# Designing a minibinder against a Cetobacterium DUF86 protein

The target is a DUF86 domain-containing protein from Cetobacterium.

Target sequence: MKHRDDLVYVEHMIDSIESVYKFIGDKTFKEFKDDDLVVSGVIRKLEILGEASSKVSDNIKLRCPNIEWRILKDFRNYLIHQYFGVDVATVWEAIQTDMPILKEKLLELREVLIQEKENKL

Starting binder sequence: QPNFTDEDLEFLIRSTEEALEEAQAGAEAAARSGDEGAAEREMRFRMRVSRLSQDLYLFRRRLSRQRQ

Predicted complex (target, then binder):
């Protein structure tokens, strides 16, 4: 895959994270876990996040070891395989603690990829 | 009640329909290769995304009626 394709997937990852925040809004954990459609929408966006991360090229992944690419894949596999047993508290904690850090790293990566694309033009 | 814009809702519906197609194809491929465990996992995923698709369509229909 070329750098242009990687930028698209990085933007899909960022968009998925932003959608998660939007869907949760001002909800407390109790409000989140009691709204089945919001929980399902958030889980779907987290699956899309992991799907997009798997499509990022190995070249980019090697350049950005500060992003936990394997953990993103493993979390998507967890969500998919835990149909009746998804621990909503685990999902909530990942969103509260891990996703802000990931989003910042993705924004930095996005800027690098934009600059590389502009330098080739 | 979810805070889904029309764009969010349409994206979720489209991505869920794509996941249904992928899960069906994945289950069929796993069955052809004899990996019954993988086939079962793909079919369970398909069932979950099918339920989500139905819920999303019902939610969209409810929003349309509320706006009329």
């Amino acid at each position: 895959m070329k750098h242009r394709d990687d930028l698209v997937y990085v933007e899909h990852m960022i968009d998925s994270i932003e959608s998660v925040y939007k869907f949760i809004g001002d909800k407390t954990f109790k409000e989140f876990k009691d709204d089945d459609l919001v929980v399902s929408g958030v889980i779907r966006k987290l699956e899309i996040l992991g799907e997009a991360s798997s499509k990022v090229s190995d070249n980019i992944k090697l350049r950005c070891p500060n992003i936990e690419w394997r953990i993103l894949k493993d979390f998507r596999n967890y969500l998919i395989h835990q149909y009746f047993g998804v621990d909503v508290a685990t999902v909530w904690e990942a969103i509260q603690t891990d996703m802000p850090i990931l989003k910042e790293k993705l924004l930095e990566l996005r800027e690098v990829l934009i600059q590389e694309k502009e330098n080739k033009l | 009640q979810p805070n889904f814009t029309d764009e969010d809702l349409e994206f979720l519906i489209r991505s869920t329909e794509e996941a249904l197609e992928e899960a069906q194809a994945g289950a069929e491929a796993a069955a052809r290769s004899g990996d019954e465990g993988a086939a079962e996992r793909e079919m369970r995923f398909r069932m979950r995304v099918s339920r989500l698709s139905q819920d999303l369509y019902l939610f969209r229909r409810r929003l349309s009626r509320q706006r009329q």

All structures and outcomes here are computed predictions, and none has been checked at the bench.

Trial 1. P2M and N3Y, made together, rank lower than the starting design. Both sit in the binder's N-terminal loop, where Pro2 rests against target Leu37 and Val38, and Asn3 grazes target Lys22 and Phe23. The variant cannot be placed reliably on the target. Losing proline's rigidity may loosen the loop, or tyrosine may be too bulky, but the two effects cannot be separated.

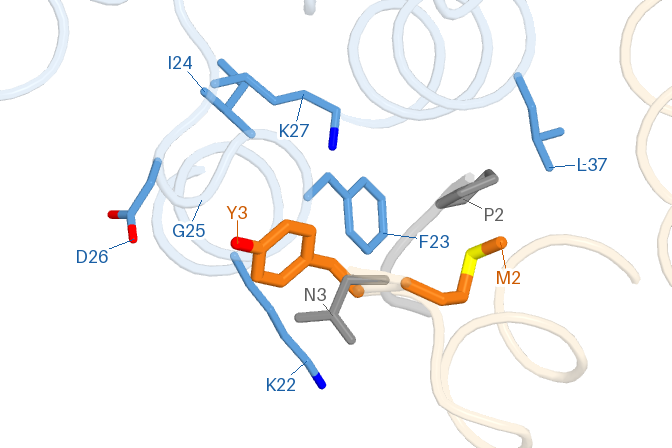
P2M and N3Y near target Lys22, Phe23 and Leu37, with old side chains in gray, new ones in orange and target residues in blue. These views use one predicted model apiece and draw its polar contacts as dashes; the discussion ignores those that don't recur across predictions.

Trial 2. T5Q also ranks lower than the start. Binder Thr5, in the loop just before helix 1, only brushes target Lys22, yet with glutamine the binder's placement becomes uncertain. So slight a contact does not explain the result. Threonine often caps the beginning of a helix, and its job here may be to shape the binder.

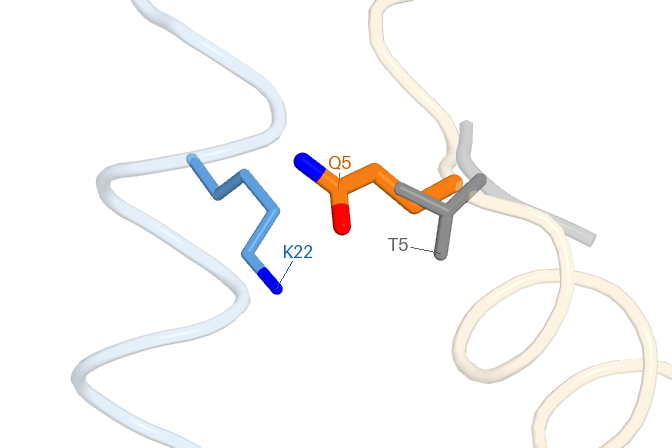
The T5Q replacement beside target Lys22.

Trial 3. With D8A, the design ranks far lower. Asp8, on binder helix 1, forms a salt bridge with target Lys22 and lies against that residue and Phe23. Alanine has no charge and little reach, and no dependable pose emerges. The likely reading is that the charge pair helps fix this end of the helix.

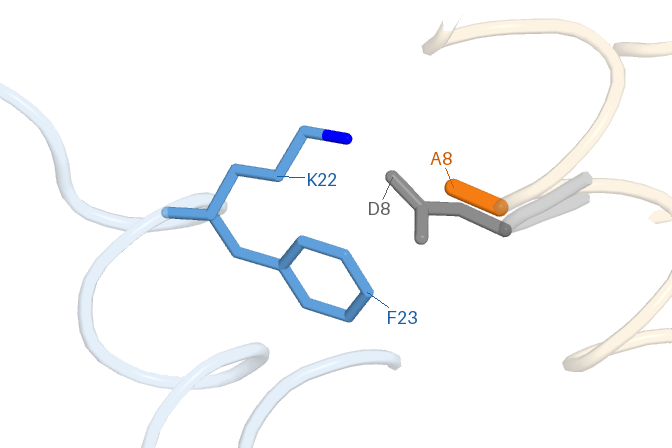
D8A, overlaid on the earlier design's pose, with target Lys22 and Phe23.

Trial 4. The pair S15Y and R48N ranks far lower than the start. Binder Ser15, on helix 1, has a backbone hydrogen bond with target Arg44, while binder Arg48, on helix 2, pairs with target Glu47 and leans on Tyr83. The variant has no well-defined position on the target. Tyrosine could crowd the first site and asparagine could fall short at the second, so either or both may be responsible.

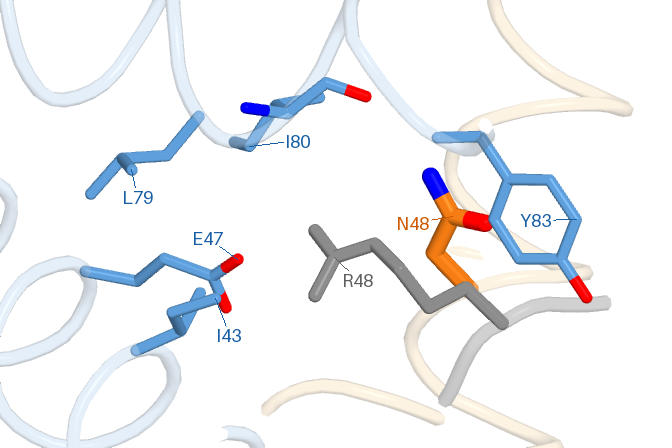
R48N, overlaid on the earlier design's pose, among target Ile43, Glu47, Leu79, Ile80 and Tyr83.

Trial 5. F59A ranks lower. Phe59, toward the end of binder helix 2, covers target Leu37, and cutting it back to a methyl group leaves the docking uncertain. An exposed leucine is a natural partner for a large nonpolar side chain, and alanine probably buries too little of it.

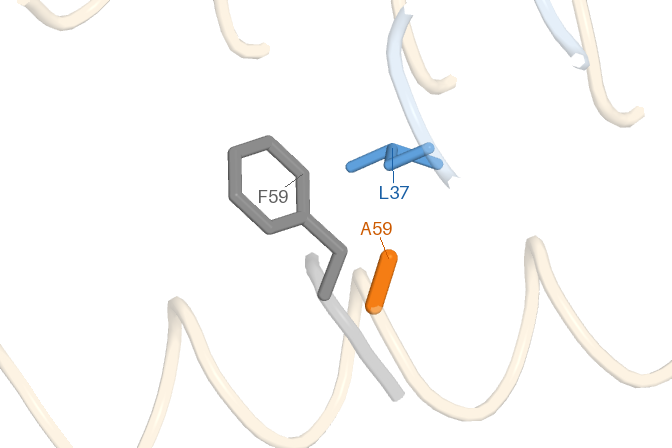
The F59A replacement next to target Leu37.

Trial 6. Making F11S gives a design that ranks lower. The ring of Phe11, on binder helix 1, lies against target Lys45 and Ile48, and with serine the complex is no longer predicted with confidence. Isoleucine and the long aliphatic stem of lysine offer a greasy surface that a small hydroxyl side chain presumably cannot use.

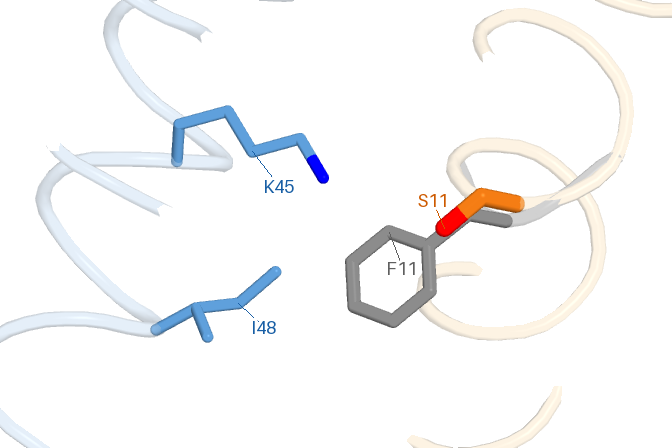
The F11S replacement with target Lys45 and Ile48.

Trial 7. L12F ranks higher and becomes the best design so far. Leu12, on binder helix 1, sits among target Phe23, Arg44 and Lys45. Phenylalanine keeps these neighbors and also reaches Gly41, where the lack of a side chain leaves room on the target helix.

The pose shifts as well. Binder Phe4 now meets target Val38, binder Ser15 gains a hydrogen bond to target Arg44, and binder Met43 settles on target Tyr83. In exchange, binder Pro2, Arg41 and Phe45 leave target Leu37, His81 and Ile80, respectively. The gain may owe as much to this reseating as to the ring itself.

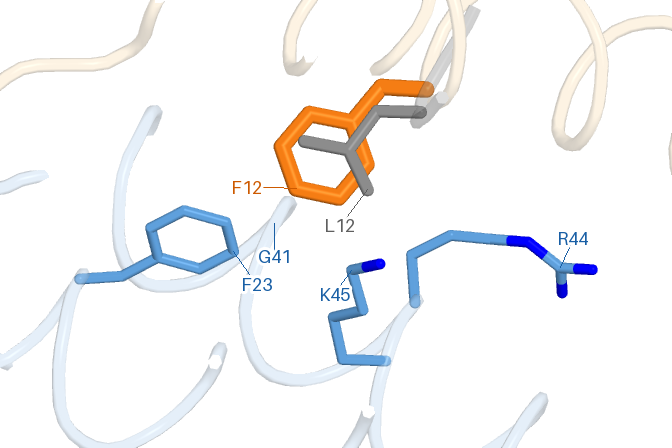
The L12F replacement among target Phe23, Gly41, Arg44 and Lys45.

Trial 8. Added on top of Phe12, R48Y ranks higher again and is carried forward. In the shifted pose, binder Arg48 makes its salt bridge to target Glu47 and touches Ile80, but it also lies near the positive charge of target Arg44. Tyrosine hydrogen-bonds to Glu47 and lies against both Glu47 and Ile80. It seems to keep a polar partner for the glutamate while removing the repulsion.

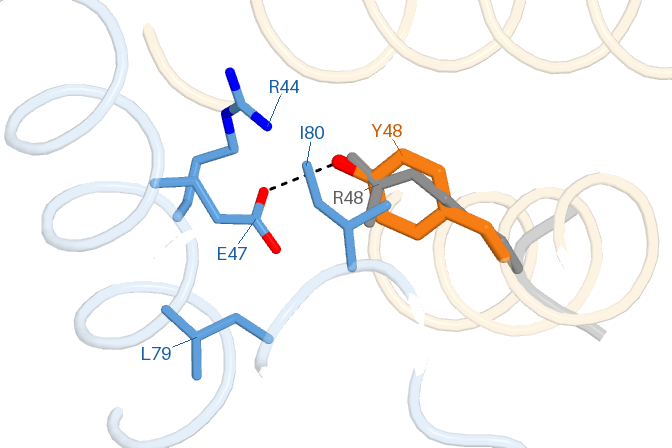
The R48Y replacement with target Arg44, Glu47, Leu79 and Ile80.

Trial 9. T5Y ranks lower than the best design so far, which carries Phe12 and Tyr48. Like threonine, the tyrosine in this binder loop makes only glancing contact with target Lys22, so the contacts offer no explanation. Glutamine and tyrosine are both poorer helix caps than threonine, which fits a structural role without proving it.

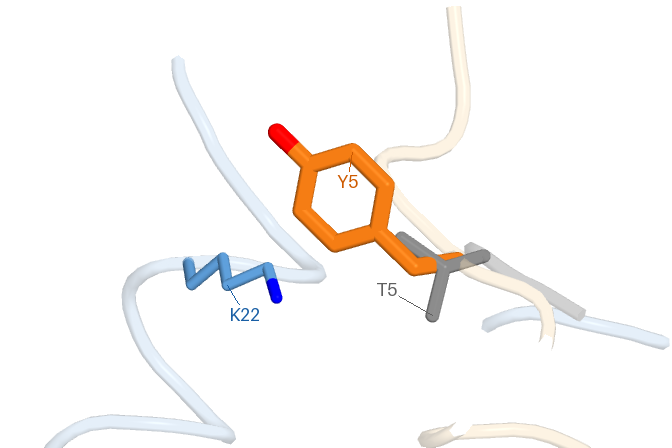
The T5Y replacement beside target Lys22.

Trial 10. After F59H, the design ranks far lower. In the current pose, binder Phe59 spreads over target Leu37, Ser40 and Gly41, whereas the histidine variant finds no convincing placement. Histidine keeps a flat ring but is smaller and much more polar. Taken with the alanine of trial 5, this suggests that the patch needs broad hydrophobic cover.

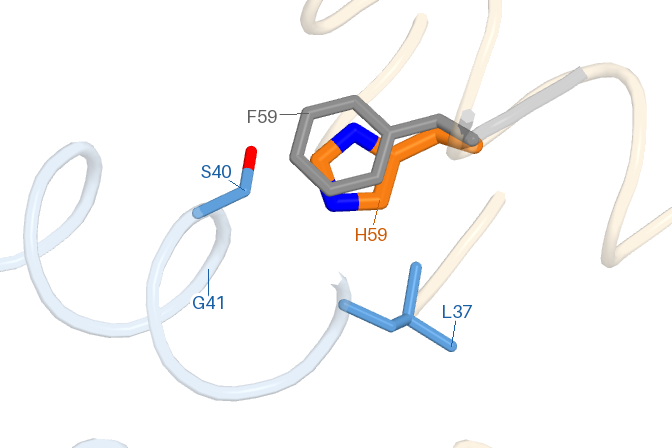
The F59H replacement with target Leu37, Ser40 and Gly41.

Trial 11. L9M ranks lower. This position on binder helix 1 is at the very edge of contact with target Leu37, whether it holds leucine or methionine. The interface gives no clear reason for the drop, though the more flexible methionine might support the binder's own packing less well.

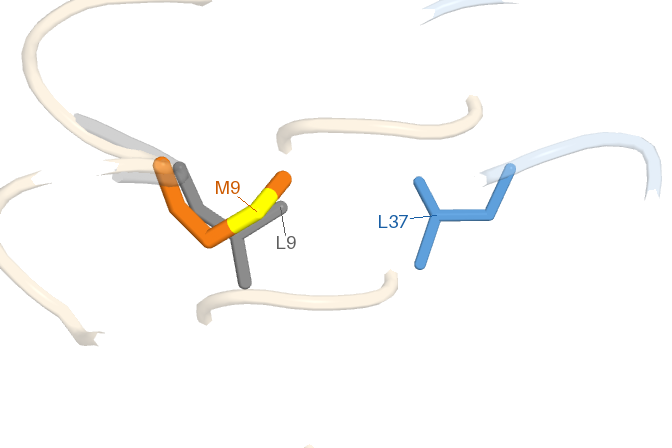
The L9M replacement near target Leu37.

Trial 12. Combining D8A with L9M ranks far lower. Binder Ala8 loses both the salt bridge to target Lys22 and the contact with Phe23, while Met9 still only skims target Leu37. Binder Asn3 picks up contact with target Lys22, including a hydrogen bond to its backbone, but binder Arg44 leaves target Tyr83 and binder Asp55 leaves target Ser40. L9M alone costs less, and D8A alone costs heavily in trial 3, so the missing aspartate probably accounts for the extra drop.

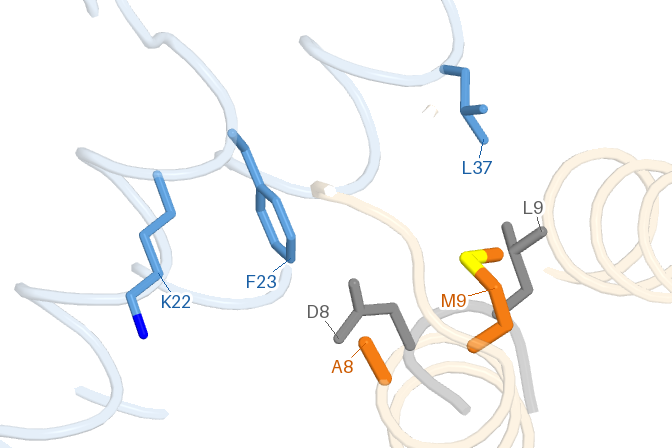
D8A and L9M with target Lys22, Phe23 and Leu37.

Trial 13. Y48L ranks far lower than the best design so far. Binder Tyr48 hydrogen-bonds to target Glu47 and rests on Glu47 and Ile80, and with leucine no trustworthy pose is found. Leucine could suit the isoleucine, but it is shorter and offers the glutamate no hydrogen bond. Arginine and tyrosine both combine reach with a donor group, which appears to be what this site requires.

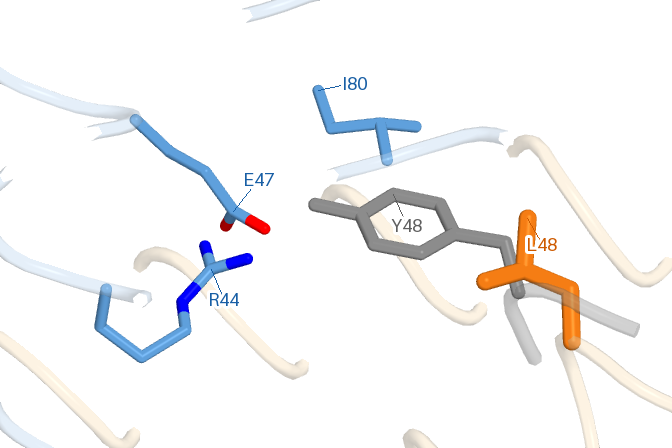
The Y48L replacement with target Arg44, Glu47 and Ile80.

Trial 14. With S15W, the result ranks far lower. Binder Ser15 is in only light contact with target Arg44 in this model, and tryptophan leaves the binder's position unresolved. I would suspect a lack of room between helix 1 and the target. That also fits the Tyr15 variant of trial 4, although a second replacement clouds that comparison.

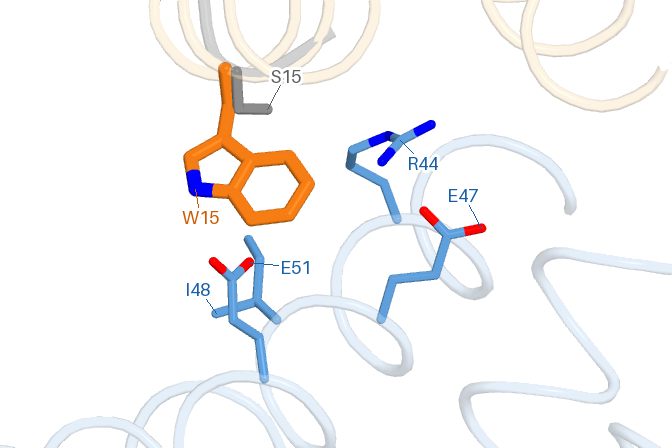
The S15W replacement among target Arg44, Glu47, Ile48 and Glu51.

Trial 15. F12L together with L58M ranks far higher, and this is now the best design so far. Binder position 12 returns to its original leucine, keeping target Phe23, Gly41 and Arg44 while letting go of Lys45. On binder helix 2, Met58 lies against target Asp36, just as Leu58 does.

These small differences do not explain so large a gain, and neither replacement is tried alone in this background. Leucine now reaches Gly41, which it does not in the starting design, so the ring may be dispensable once Tyr48 is present. Methionine may also fit more comfortably against the aspartate.

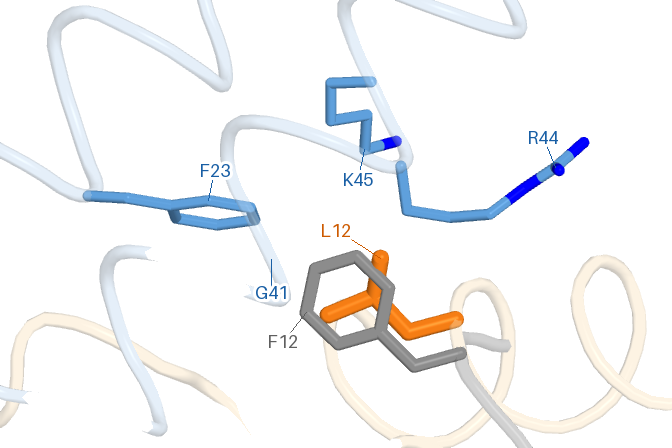
The F12L replacement among target Phe23, Gly41, Arg44 and Lys45.

Trial 16. E17D ranks far lower. Neither glutamate nor aspartate at this position on binder helix 1 makes lasting contact with the target, yet the pose moves. Binder Phe11 loses target Ile48, and binder Leu12 loses target Gly41. Binder Ser15 trades its hydrogen bond to target Arg44 for one involving backbone, binder Thr16 bonds to that same arginine, and binder Phe45 meets target Glu47. Aspartate is a poorer helix former than glutamate, so it may disturb the helix that presents these side chains.

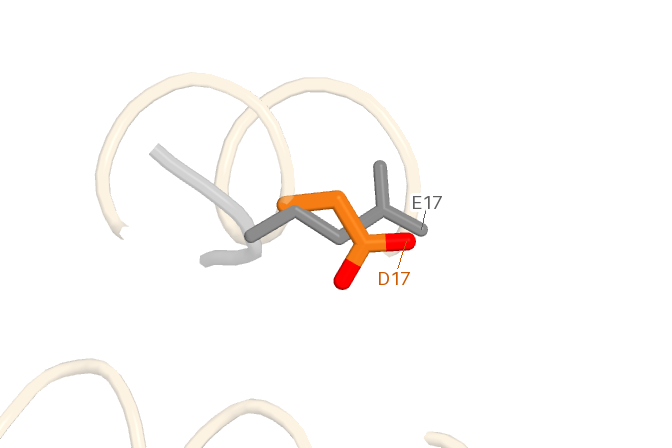
The E17D replacement, with no target residue close enough to be drawn.

The best design overall comes from trial 15. It differs from the start only by R48Y and L58M, ranks far higher, and has a confidently predicted interface.

Final binder sequence: QPNFTDEDLEFLIRSTEEALEEAQAGAEAAARSGDEGAAEREMRFRMYVSRLSQDLYMFRRRLSRQRQ

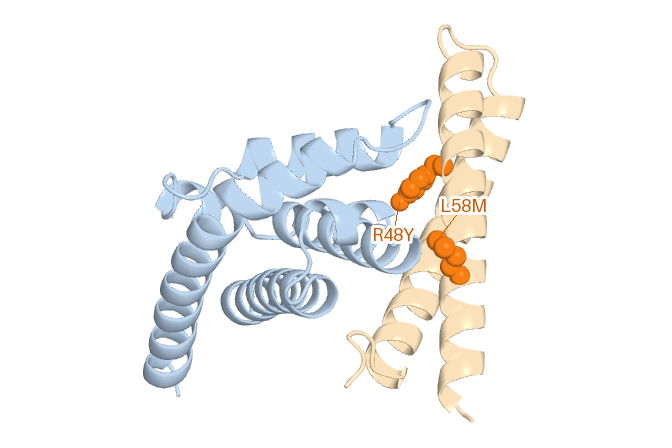
The whole final complex, with the target in pale blue, the binder in pale orange and the side chains that differ from the start as orange spheres.

For this target, the predictions favor hydrophobic cover over Phe23 and the helix running from Leu37 to Ile48, with polar anchors at the edges. On binder helix 1, that means an acidic Asp8 for target Lys22, a large nonpolar Phe11 for target Lys45 and Ile48, and a small Ser15 beside target Arg44. Binder position 12 takes leucine or phenylalanine over target Phe23 and Gly41, depending on the rest of the design.

On binder helix 2, they favor a long, neutral hydrogen-bond donor, Tyr48, for target Glu47 and Ile80, and a hydrophobic ring, Phe59, over target Leu37, Ser40 and Gly41. Binder Met58 beside target Asp36 belongs to the best combination, though its own share is unknown. The final model also pairs binder Phe4 with target Phe23, Leu37 and Val38, binder Met43 with Tyr83, binder Arg51 with Glu47 and Leu79, binder Asp55 with Ser40, and binder Arg62 with Leu37, but none of these binder residues is varied.

The predictions argue against removing the charge at binder position 8, shrinking the rings at 11 and 59 or making them polar, adding bulk at 15, and leaving target Glu47 without a partner at 48. They also favor keeping binder Thr5, Leu9 and Glu17, where the replacements tried rank lower despite little or no contact with the target.